The target is guanyl-specific ribonuclease C2 from Aspergillus clavatus: DCDYTCGSHCYSASAVSDAQSAGYQLYSAGQSVGRSRYPHQYRNYEGFNFPVSGNYYEWPILSSGSTYNGGSPGADRVVFNDNDELAGLITHTGASGNGFVACSGW

The starting binder is an antibody Fv: VH: EVQLVQSGAEVKKPGESLKISCKGSGYNFDINAIGWVRQMPGKGLEWMGIIYPFNSEIRYSPSFQGQVTISADKSITTAYLQWSSLKASDTAMYYCAREVFNIDDDTDHWGQGTLVTVSS VL: DIVMTQTPLSSPVTLGQPASISCRSSQSVIDLDGIELFYWLQQRPGQPPRLLIYEAKKRASGVPDRFSGSGAGTDFTLKISRVEAEDVGVYYCMQDLDDIETFGGGTKVEIK

A model of the two together, with the target as the first chain:
Amino acid sequence: DCDYTCGSHCYSASAVSDAQSAGYQLYSAGQSVGRSRYPHQYRNYEGFNFPVSGNYYEWPILSSGSTYNGGSPGADRVVFNDNDELAGLITHTGASGNGFVACSGW
Amino acid sequence: EVQLVQSGAEVKKPGESLKISCKGSGYNFDINAIGWVRQMPGKGLEWMGIIYPFNSEIRYSPSFQGQVTISADKSITTAYLQWSSLKASDTAMYYCAREVFNIDDDTDHWGQGTLVTVSS
Amino acid sequence: DIVMTQTPLSSPVTLGQPASISCRSSQSVIDLDGIELFYWLQQRPGQPPRLLIYEAKKRASGVPDRFSGSGAGTDFTLKISRVEAEDVGVYYCMQDLDDIETFGGGTKVEIK
């Protein structure tokens, strides 16, 4: 019973909310973690139809259920805007190169 | 100013236990990982593992898994590297390092090193 | 494990002349977001290492502009445009893809 699916990874709404909250806390404090400095701006070059507007930021969501801590980010991302509104979930799984495809459920 | 200060040099015998420390200051310890690196006399650098204090997650190099224990105490901003039974081959310089992916600046920070000598 | 192979092992250089150090990784060190997780470190005699270059090409804070990194994929180069006496030491390449770090074997730069 998955609220969101990225490739074979199943996420509940609460897992997504927890990830979003952690990412937004760092965003609002002007801080980042990890080698790729998450959260950071997501430019939406893929052209996803997010249900919210604004500047978008990507933050890793881990299939393990752990909160992203600066290690390997995995393939899956929560995207939120500058008002802490969920834009969607995207993943490198099934995409070419460094690109993204949309996860299901948003 | 970011500083990593390591505990002092150790002279030990094979079979003894040891715990060395790395105290961080001048930055947010909780969100910045600490790695441990071994340098045997006259040799290059070897990554041993890393701890993420935020959630206490630890990753070990396959070569060091089961050989050492990495830990941290956030309340005193200190990371530790620990052996239960030292071997002569553990003789080396040990460095702790704060990883470059810290939001506060565009560089790494290393401790001064702890020389561990294990001999009879 | 990603193997990092440095050449040369030793680079004696005349003061004021350029030096070039190569590092080859056994596989790509680019993460899923397109960031090259590749680094150059310097270890002066008797000192801990310090970061020179991150993301293959970006100079760390306080690193002189005579140091530059280049390359992509699996082949990387560190160049020192004019070697100074303070540049003597051992240089290491390093990668940290997937939370497992590996170092190259090191290249000793010395004045001849």

HC and LC mark the antibody's heavy and light chains, and residues without either label belong to the target. Numbering runs sequentially along each chain.

The site is mostly loops. HC Tyr52, HC Phe54, HC Asn55 and HC Glu57 gather around Asn69, while LC Asp99 meets Gly71 and Ser72. Acidic side chains pair with the target's arginines: LC Asp96 with Arg35, HC Asp106 with Arg37, and LC Asp33 with Arg77. All structures and binding effects here come from computed models of the complex, with nothing measured experimentally. Each round starts from the baseline, meaning the best design so far.

## Round 1: HC Y52S, HC I103F, LC L32N

HC Tyr52 lies along Asn69, Gly70 and Gly71, and HC Ile103 grazes Gly30, Gln31 and Arg37. LC Leu32 rests against Ala75 and His92, with its backbone hydrogen-bonded to the latter.

Together the swaps are predicted to impair binding, so the starting design stays. The variant cannot be placed reliably on the target. Lost packing at HC 52 or LC 32 is a plausible cause, but the effects cannot be separated.

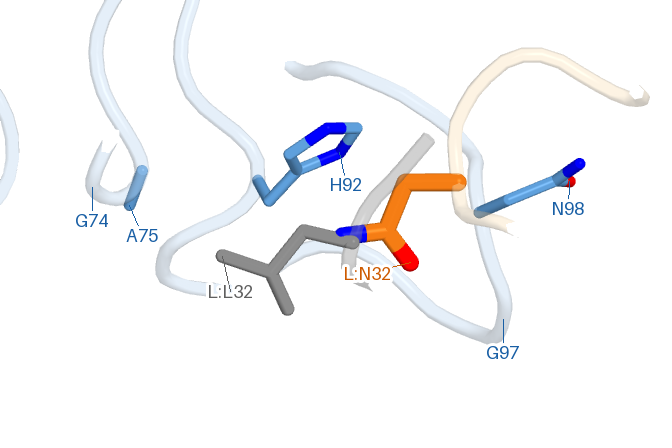
LC L32N, with the old side chain in gray, the new one in orange, and target residues including Ala75 and His92 in blue. The close-ups each come from a single predicted structure, whose polar contacts are dashed; the description keeps to bonds found in a majority of the models.

## Round 2: LC D33L

Besides its salt bridge to Arg77, LC Asp33 hydrogen-bonds to Tyr38 and His92, though it also sits near the like charge of Glu58.

This single swap scores far below the baseline and is dropped. No dependable binding geometry emerges. Leucine is close to aspartate in size but has no charge or hydrogen-bonding group, so the polar network probably outweighs any repulsion from Glu58.

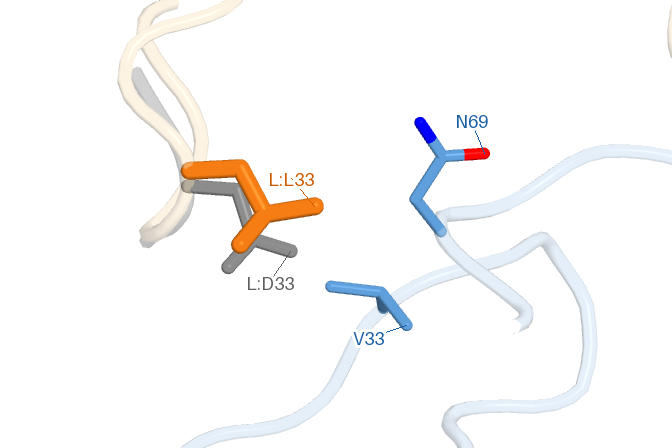
LC D33L with target Val33 and Asn69, the old binder overlaid on the new pose.

## Round 3: HC Y52H, HC F54S, LC E55Q

HC Tyr52 covers Asn69 through Gly71, and HC Phe54 leans on Thr67 and Asn69. LC Glu55 has no consistent partner on the target.

Predicted binding is reduced, and the baseline stands. The model is too uncertain to assign new contacts. Shrinking both aromatic residues may leave the Asn69 loop poorly covered, although the LC swap could also contribute.

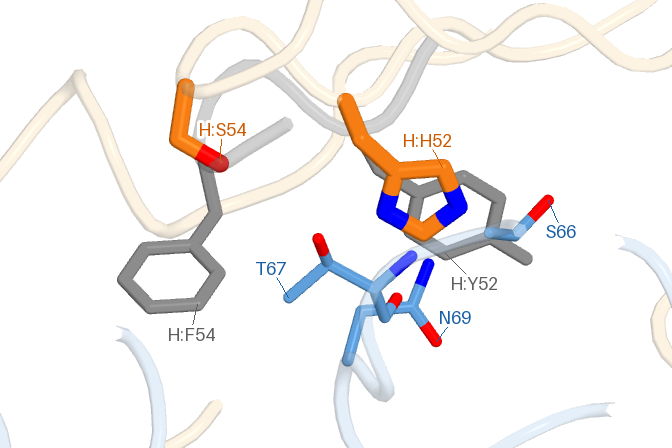
HC Y52H and F54S with target Ser66, Thr67 and Asn69, the old binder superimposed on the new pose.

## Round 4: HC F101W, LC L32F

HC Phe101 only brushes Ser32 and Val33, while LC Leu32 sits against Ala75 and His92.

The pair is expected to enhance affinity and becomes the baseline. HC Trp101 reaches Arg35, and LC Phe32 spreads over Gly74, Ala75 and His92. The antibody also shifts: HC Phe54 meets Leu26, HC Asn55 bonds to the Thr67 backbone, and LC Asp33 replaces LC Asp31 as the partner of Ser36. HC Tyr52 slips off Gly70, and the HC Asp106 salt bridge to Arg37 breaks. The larger rings probably add enough packing to cover those losses, but neither can be credited alone.

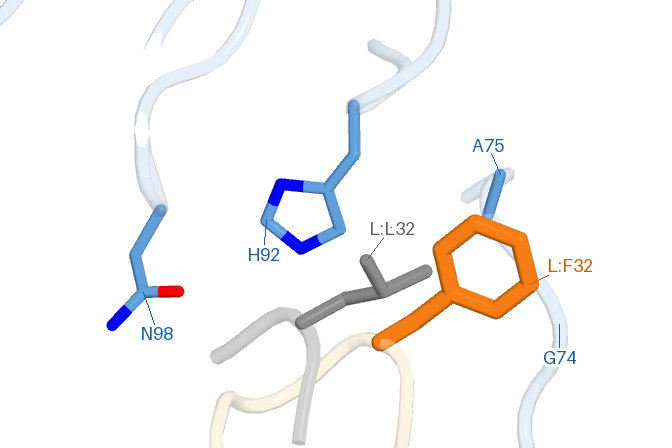
LC L32F beside target Gly74, Ala75, His92 and Asn98.

## Round 5: HC N55Q, HC I103E, LC D96Y

HC Asn55 hydrogen-bonds to the Thr67 backbone and touches Asn69. HC Ile103 now lies against Arg37, and LC Asp96 pairs with Arg35.

The combination scores below the baseline and is set aside. HC Gln55 touches Thr67 and Asn69 without the hydrogen bond, HC Glu103 finds no lasting partner, and LC Tyr96 contacts Arg35 without a salt bridge. HC packing grows elsewhere, but LC Ile35 and LC Leu37 come away from Arg35. Trading specific polar interactions for simple contact is the likely cost.

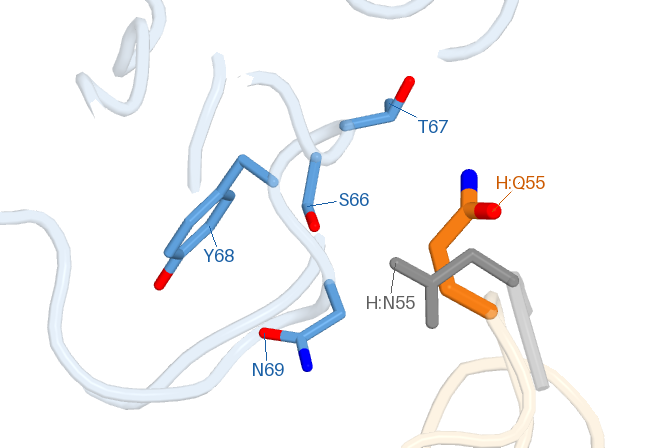
HC N55Q beside target Ser66, Thr67, Tyr68 and Asn69.

## Round 6: HC I31L, HC A33S, LC D96E

HC Ile31 touches Val33, HC Ala33 makes no persistent target contact, and LC Asp96 holds its salt bridge to Arg35.

This set is predicted to improve binding, and all three swaps carry forward. HC Leu31 reaches Gln31 as well as Val33, while HC Ser33 remains unengaged. LC Glu96 keeps the salt bridge and also lies against Arg35. Unlike the tyrosine tried there, glutamate adds reach while preserving charge, which may help, though the gain belongs to the group.

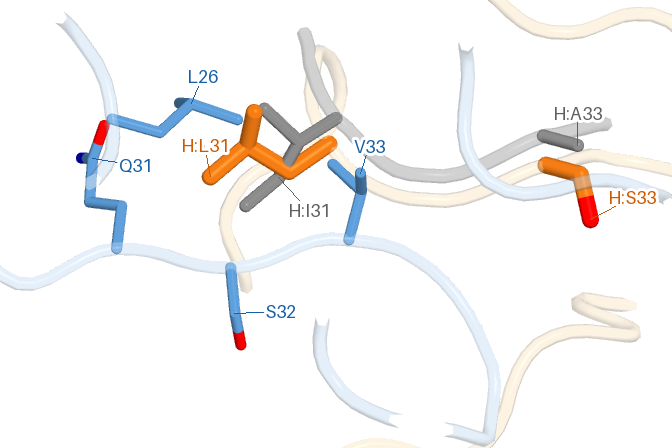
HC I31L and A33S with target Leu26, Gln31, Ser32 and Val33.

## Round 7: HC F54L

The HC Phe54 ring contacts Leu26 and Asn69.

The leucine variant scores above the baseline and replaces it. HC Leu54 keeps Asn69 and gives up Leu26, so the contacts alone do not explain the gain. A smaller hydrophobic side chain may simply fit more comfortably.

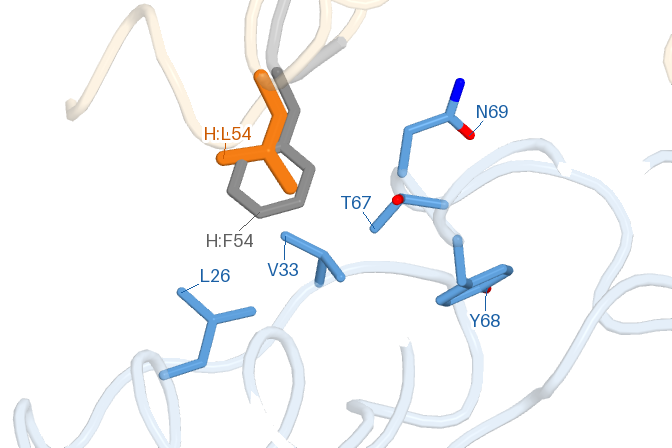
HC F54L with target Leu26, Val33 and Thr67 through Asn69.

## Round 8: HC Y52S, HC E57S, LC D33Q

HC Tyr52 spans Asn69 through Gly71, and HC Glu57 hydrogen-bonds to Asn69. LC Asp33 bonds to Ser36 and Tyr38 and pairs with Arg77.

Predicted binding is sharply reduced, and nothing is kept. The complex has no trustworthy arrangement to inspect. Glutamine can hydrogen-bond but lacks charge, so the result fits a need for an acid at LC 33, although both HC swaps could hurt too.

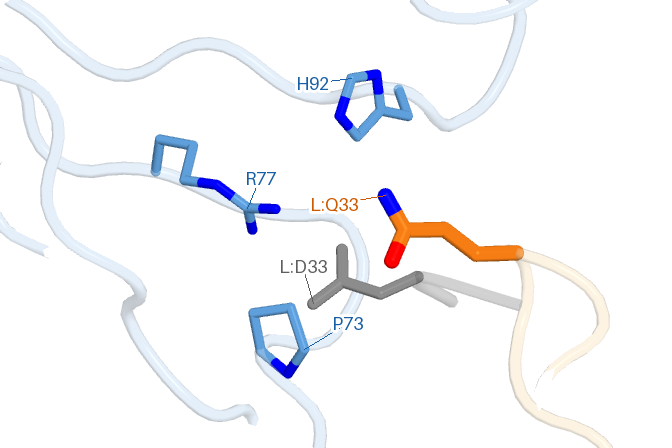
LC D33Q with target Pro73, Arg77 and His92, the old binder overlaid on the new pose.

## Round 9: HC Y52F

This swap removes only the hydroxyl from HC Tyr52, which rests on Asn69, Gly70 and Gly71.

Predicted binding is essentially unchanged, so tyrosine stays. HC Phe52 covers the same stretch, and HC Asn102 picks up contacts from Ser32 through Gly34. The ring seems to be the useful part, as glycines leave their backbone accessible to a flat side chain.

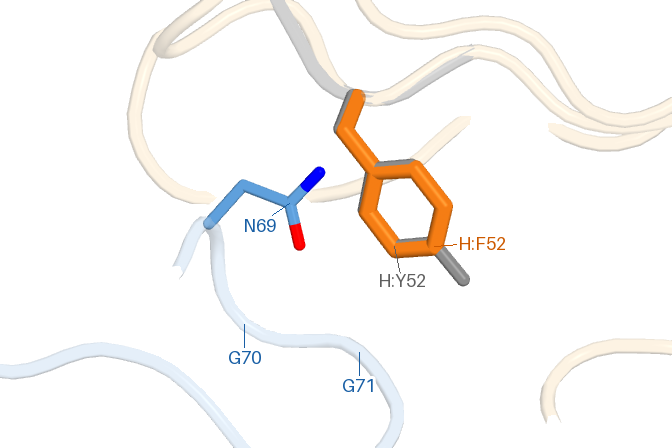
HC Y52F against target Asn69, Gly70 and Gly71.

## Round 10: HC N102S, HC I103P

HC Asn102 just skims Arg37, while HC Ile103 makes fuller contact with it.

The variant scores about level with the baseline and is not adopted. Neither new residue engages the target consistently, and LC Asp31 loses a salt bridge it had formed with Arg35. These interactions appear to contribute little overall.

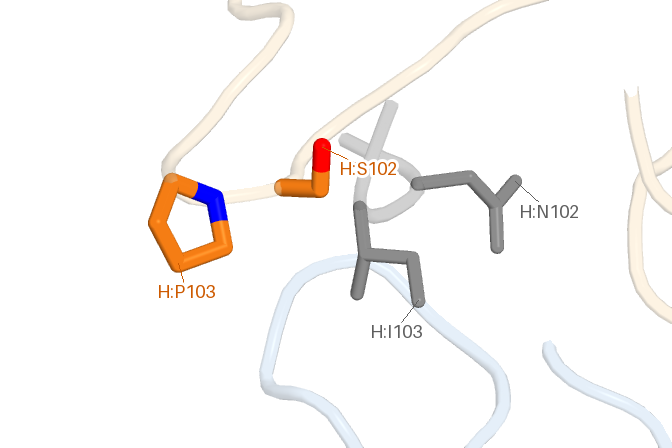
HC N102S and I103P, with the old binder laid over the new pose.

## Round 11: HC W101Y

HC Trp101 sits against Gly34 and Arg35.

Expected affinity hardly moves, and tryptophan is retained. HC Tyr101 preserves both contacts and adds a hydrogen bond to the Gly70 backbone. HC Leu54 also reaches Val33, and HC Asn102 bonds to the Gly34 backbone. Either ring seems adequate, and the extra hydrogen bonds may only repay the cost of displacing water.

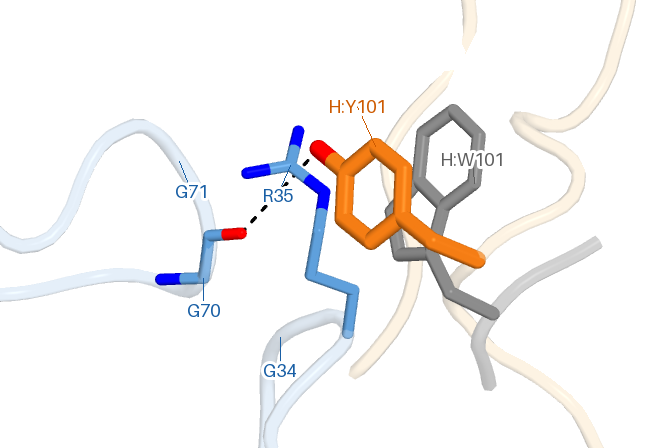
HC W101Y among target Gly34, Arg35, Gly70 and Gly71.

## Round 12: HC W101Y, HC I103T, LC L37G

HC Trp101 contacts Gly34 and Arg35, HC Ile103 meets Arg37, and LC Leu37 flanks Arg35.

The predicted effect is roughly neutral, leaving the baseline in place. HC Tyr101 stays on Arg35, while HC Thr103 and LC Gly37 scarcely reach their arginines. New hydrogen bonds, from HC Asn102 to Ser32 and from the LC Glu96 backbone to Arg35, may offset the lost packing.

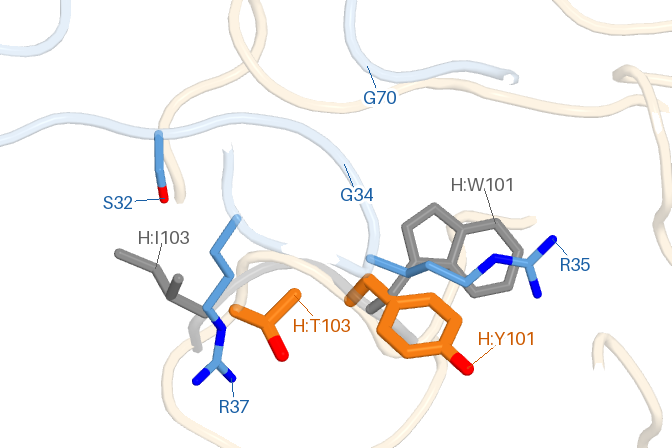
HC W101Y and I103T with target Ser32, Gly34, Arg35, Arg37 and Gly70.

## Round 13: HC I103E

HC Ile103 offers a nonpolar surface to Arg37.

With glutamate, predicted binding is about the same, and the swap is not kept. HC Glu103 forms no stable contact, so a nearby arginine does not guarantee a salt bridge. HC Asn102 engages Arg35 as HC Trp101 leaves it. This suggests that HC I103E was not by itself responsible for the drop in round 5, though the baseline has since changed.

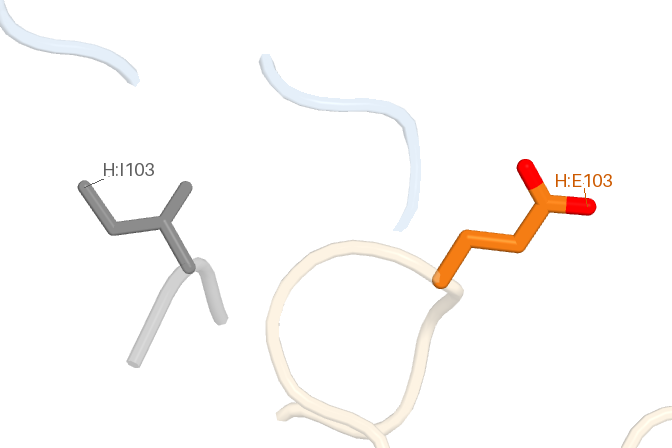
HC I103E, with the old binder superimposed on the new pose.

## Round 14: HC N28T, LC D33F, LC D98S

HC Asn28 and LC Asp98 make only glancing contact, with Gln31 and Ser72 respectively. LC Asp33 ties together Ser36, Tyr38 and Arg77.

These swaps are expected to reduce affinity greatly and are discarded. The antibody's position becomes uncertain. Since the other positions are peripheral, losing LC Asp33 is the likeliest cause, in line with round 2.

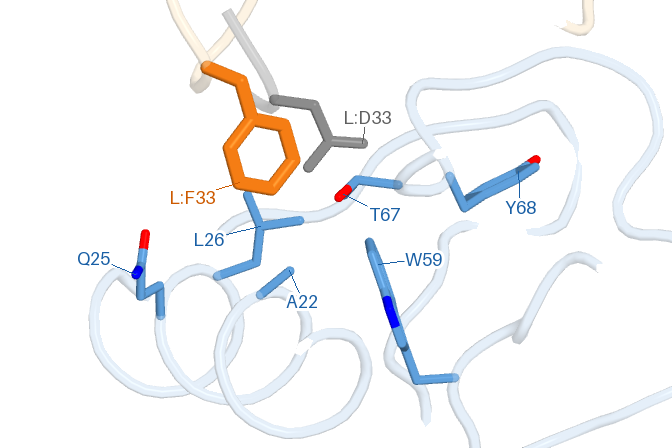
LC D33F with target residues including Leu26, Trp59 and Tyr68, the old binder overlaid on the new pose.

## Round 15: HC Y52F, HC E57D, HC I103N

HC Tyr52 lies across Asn69 through Gly71, HC Glu57 hydrogen-bonds to Asn69, and HC Ile103 touches Arg37.

Modelled binding is comparable to the baseline, which stays. HC Phe52 and HC Asp57 reproduce the old contacts, while HC Asn103 keeps Arg37 and adds a hydrogen bond to it. Preserving the ring and the acid probably explains the tolerance.

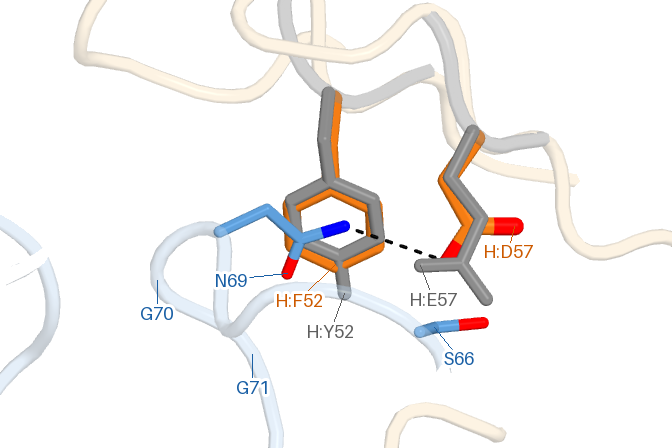
HC Y52F and E57D with target Ser66, Asn69, Gly70 and Gly71.

## The resulting design

The best design is the one from round 7: VH: EVQLVQSGAEVKKPGESLKISCKGSGYNFDLNSIGWVRQMPGKGLEWMGIIYPLNSEIRYSPSFQGQVTISADKSITTAYLQWSSLKASDTAMYYCAREVWNIDDDTDHWGQGTLVTVSS VL: DIVMTQTPLSSPVTLGQPASISCRSSQSVIDFDGIELFYWLQQRPGQPPRLLIYEAKKRASGVPDRFSGSGAGTDFTLKISRVEAEDVGVYYCMQELDDIETFGGGTKVEIK

It carries HC I31L, A33S, F54L and F101W, plus LC L32F and D96E. Its predicted binding is far better than that of the starting antibody, and its interface is modelled with confidence.

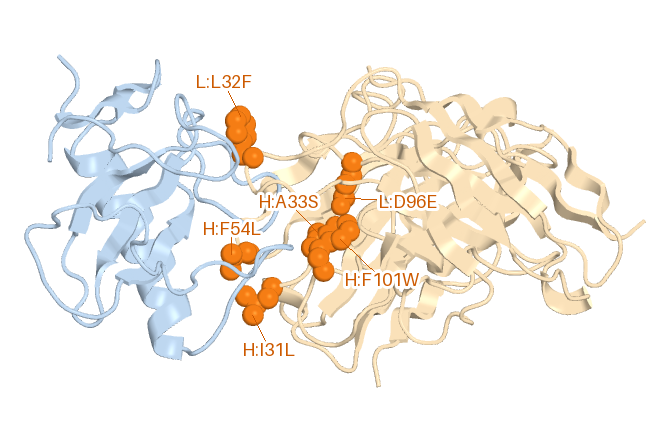
The whole final complex, with the target pale blue, the binder pale orange and side chains that differ from the start as orange spheres.

## What this target wants

The predictions most clearly favor aspartate at LC 33, facing Arg77, Ser36 and Tyr38. Every variant replacing it falls far behind, although only leucine is tested alone. Around Arg35, they favor an acid at LC 96 and tryptophan or tyrosine at HC 101. LC Phe32 over Gly74, Ala75 and His92, and HC Leu31 against Gln31 and Val33, are supported only as parts of combined swaps.

Along Thr67 through Gly71, the models favor tyrosine or phenylalanine at HC 52 and leucine over phenylalanine at HC 54, with HC Asn55 and an acid at HC 57 supplying hydrogen bonds. LC Asp99 holds Gly71 and Ser72 but is never varied. HC 103 accepts quite different side chains with little predicted change.

Above all, the predictions argue against removing the charge at LC 33. With less certainty, because the swaps come in groups, they also discourage serine or histidine at HC 52, small polar residues at HC 54 or LC 32, and giving up the hydrogen bond at HC 55 or the salt bridge at LC 96 for extra bulk.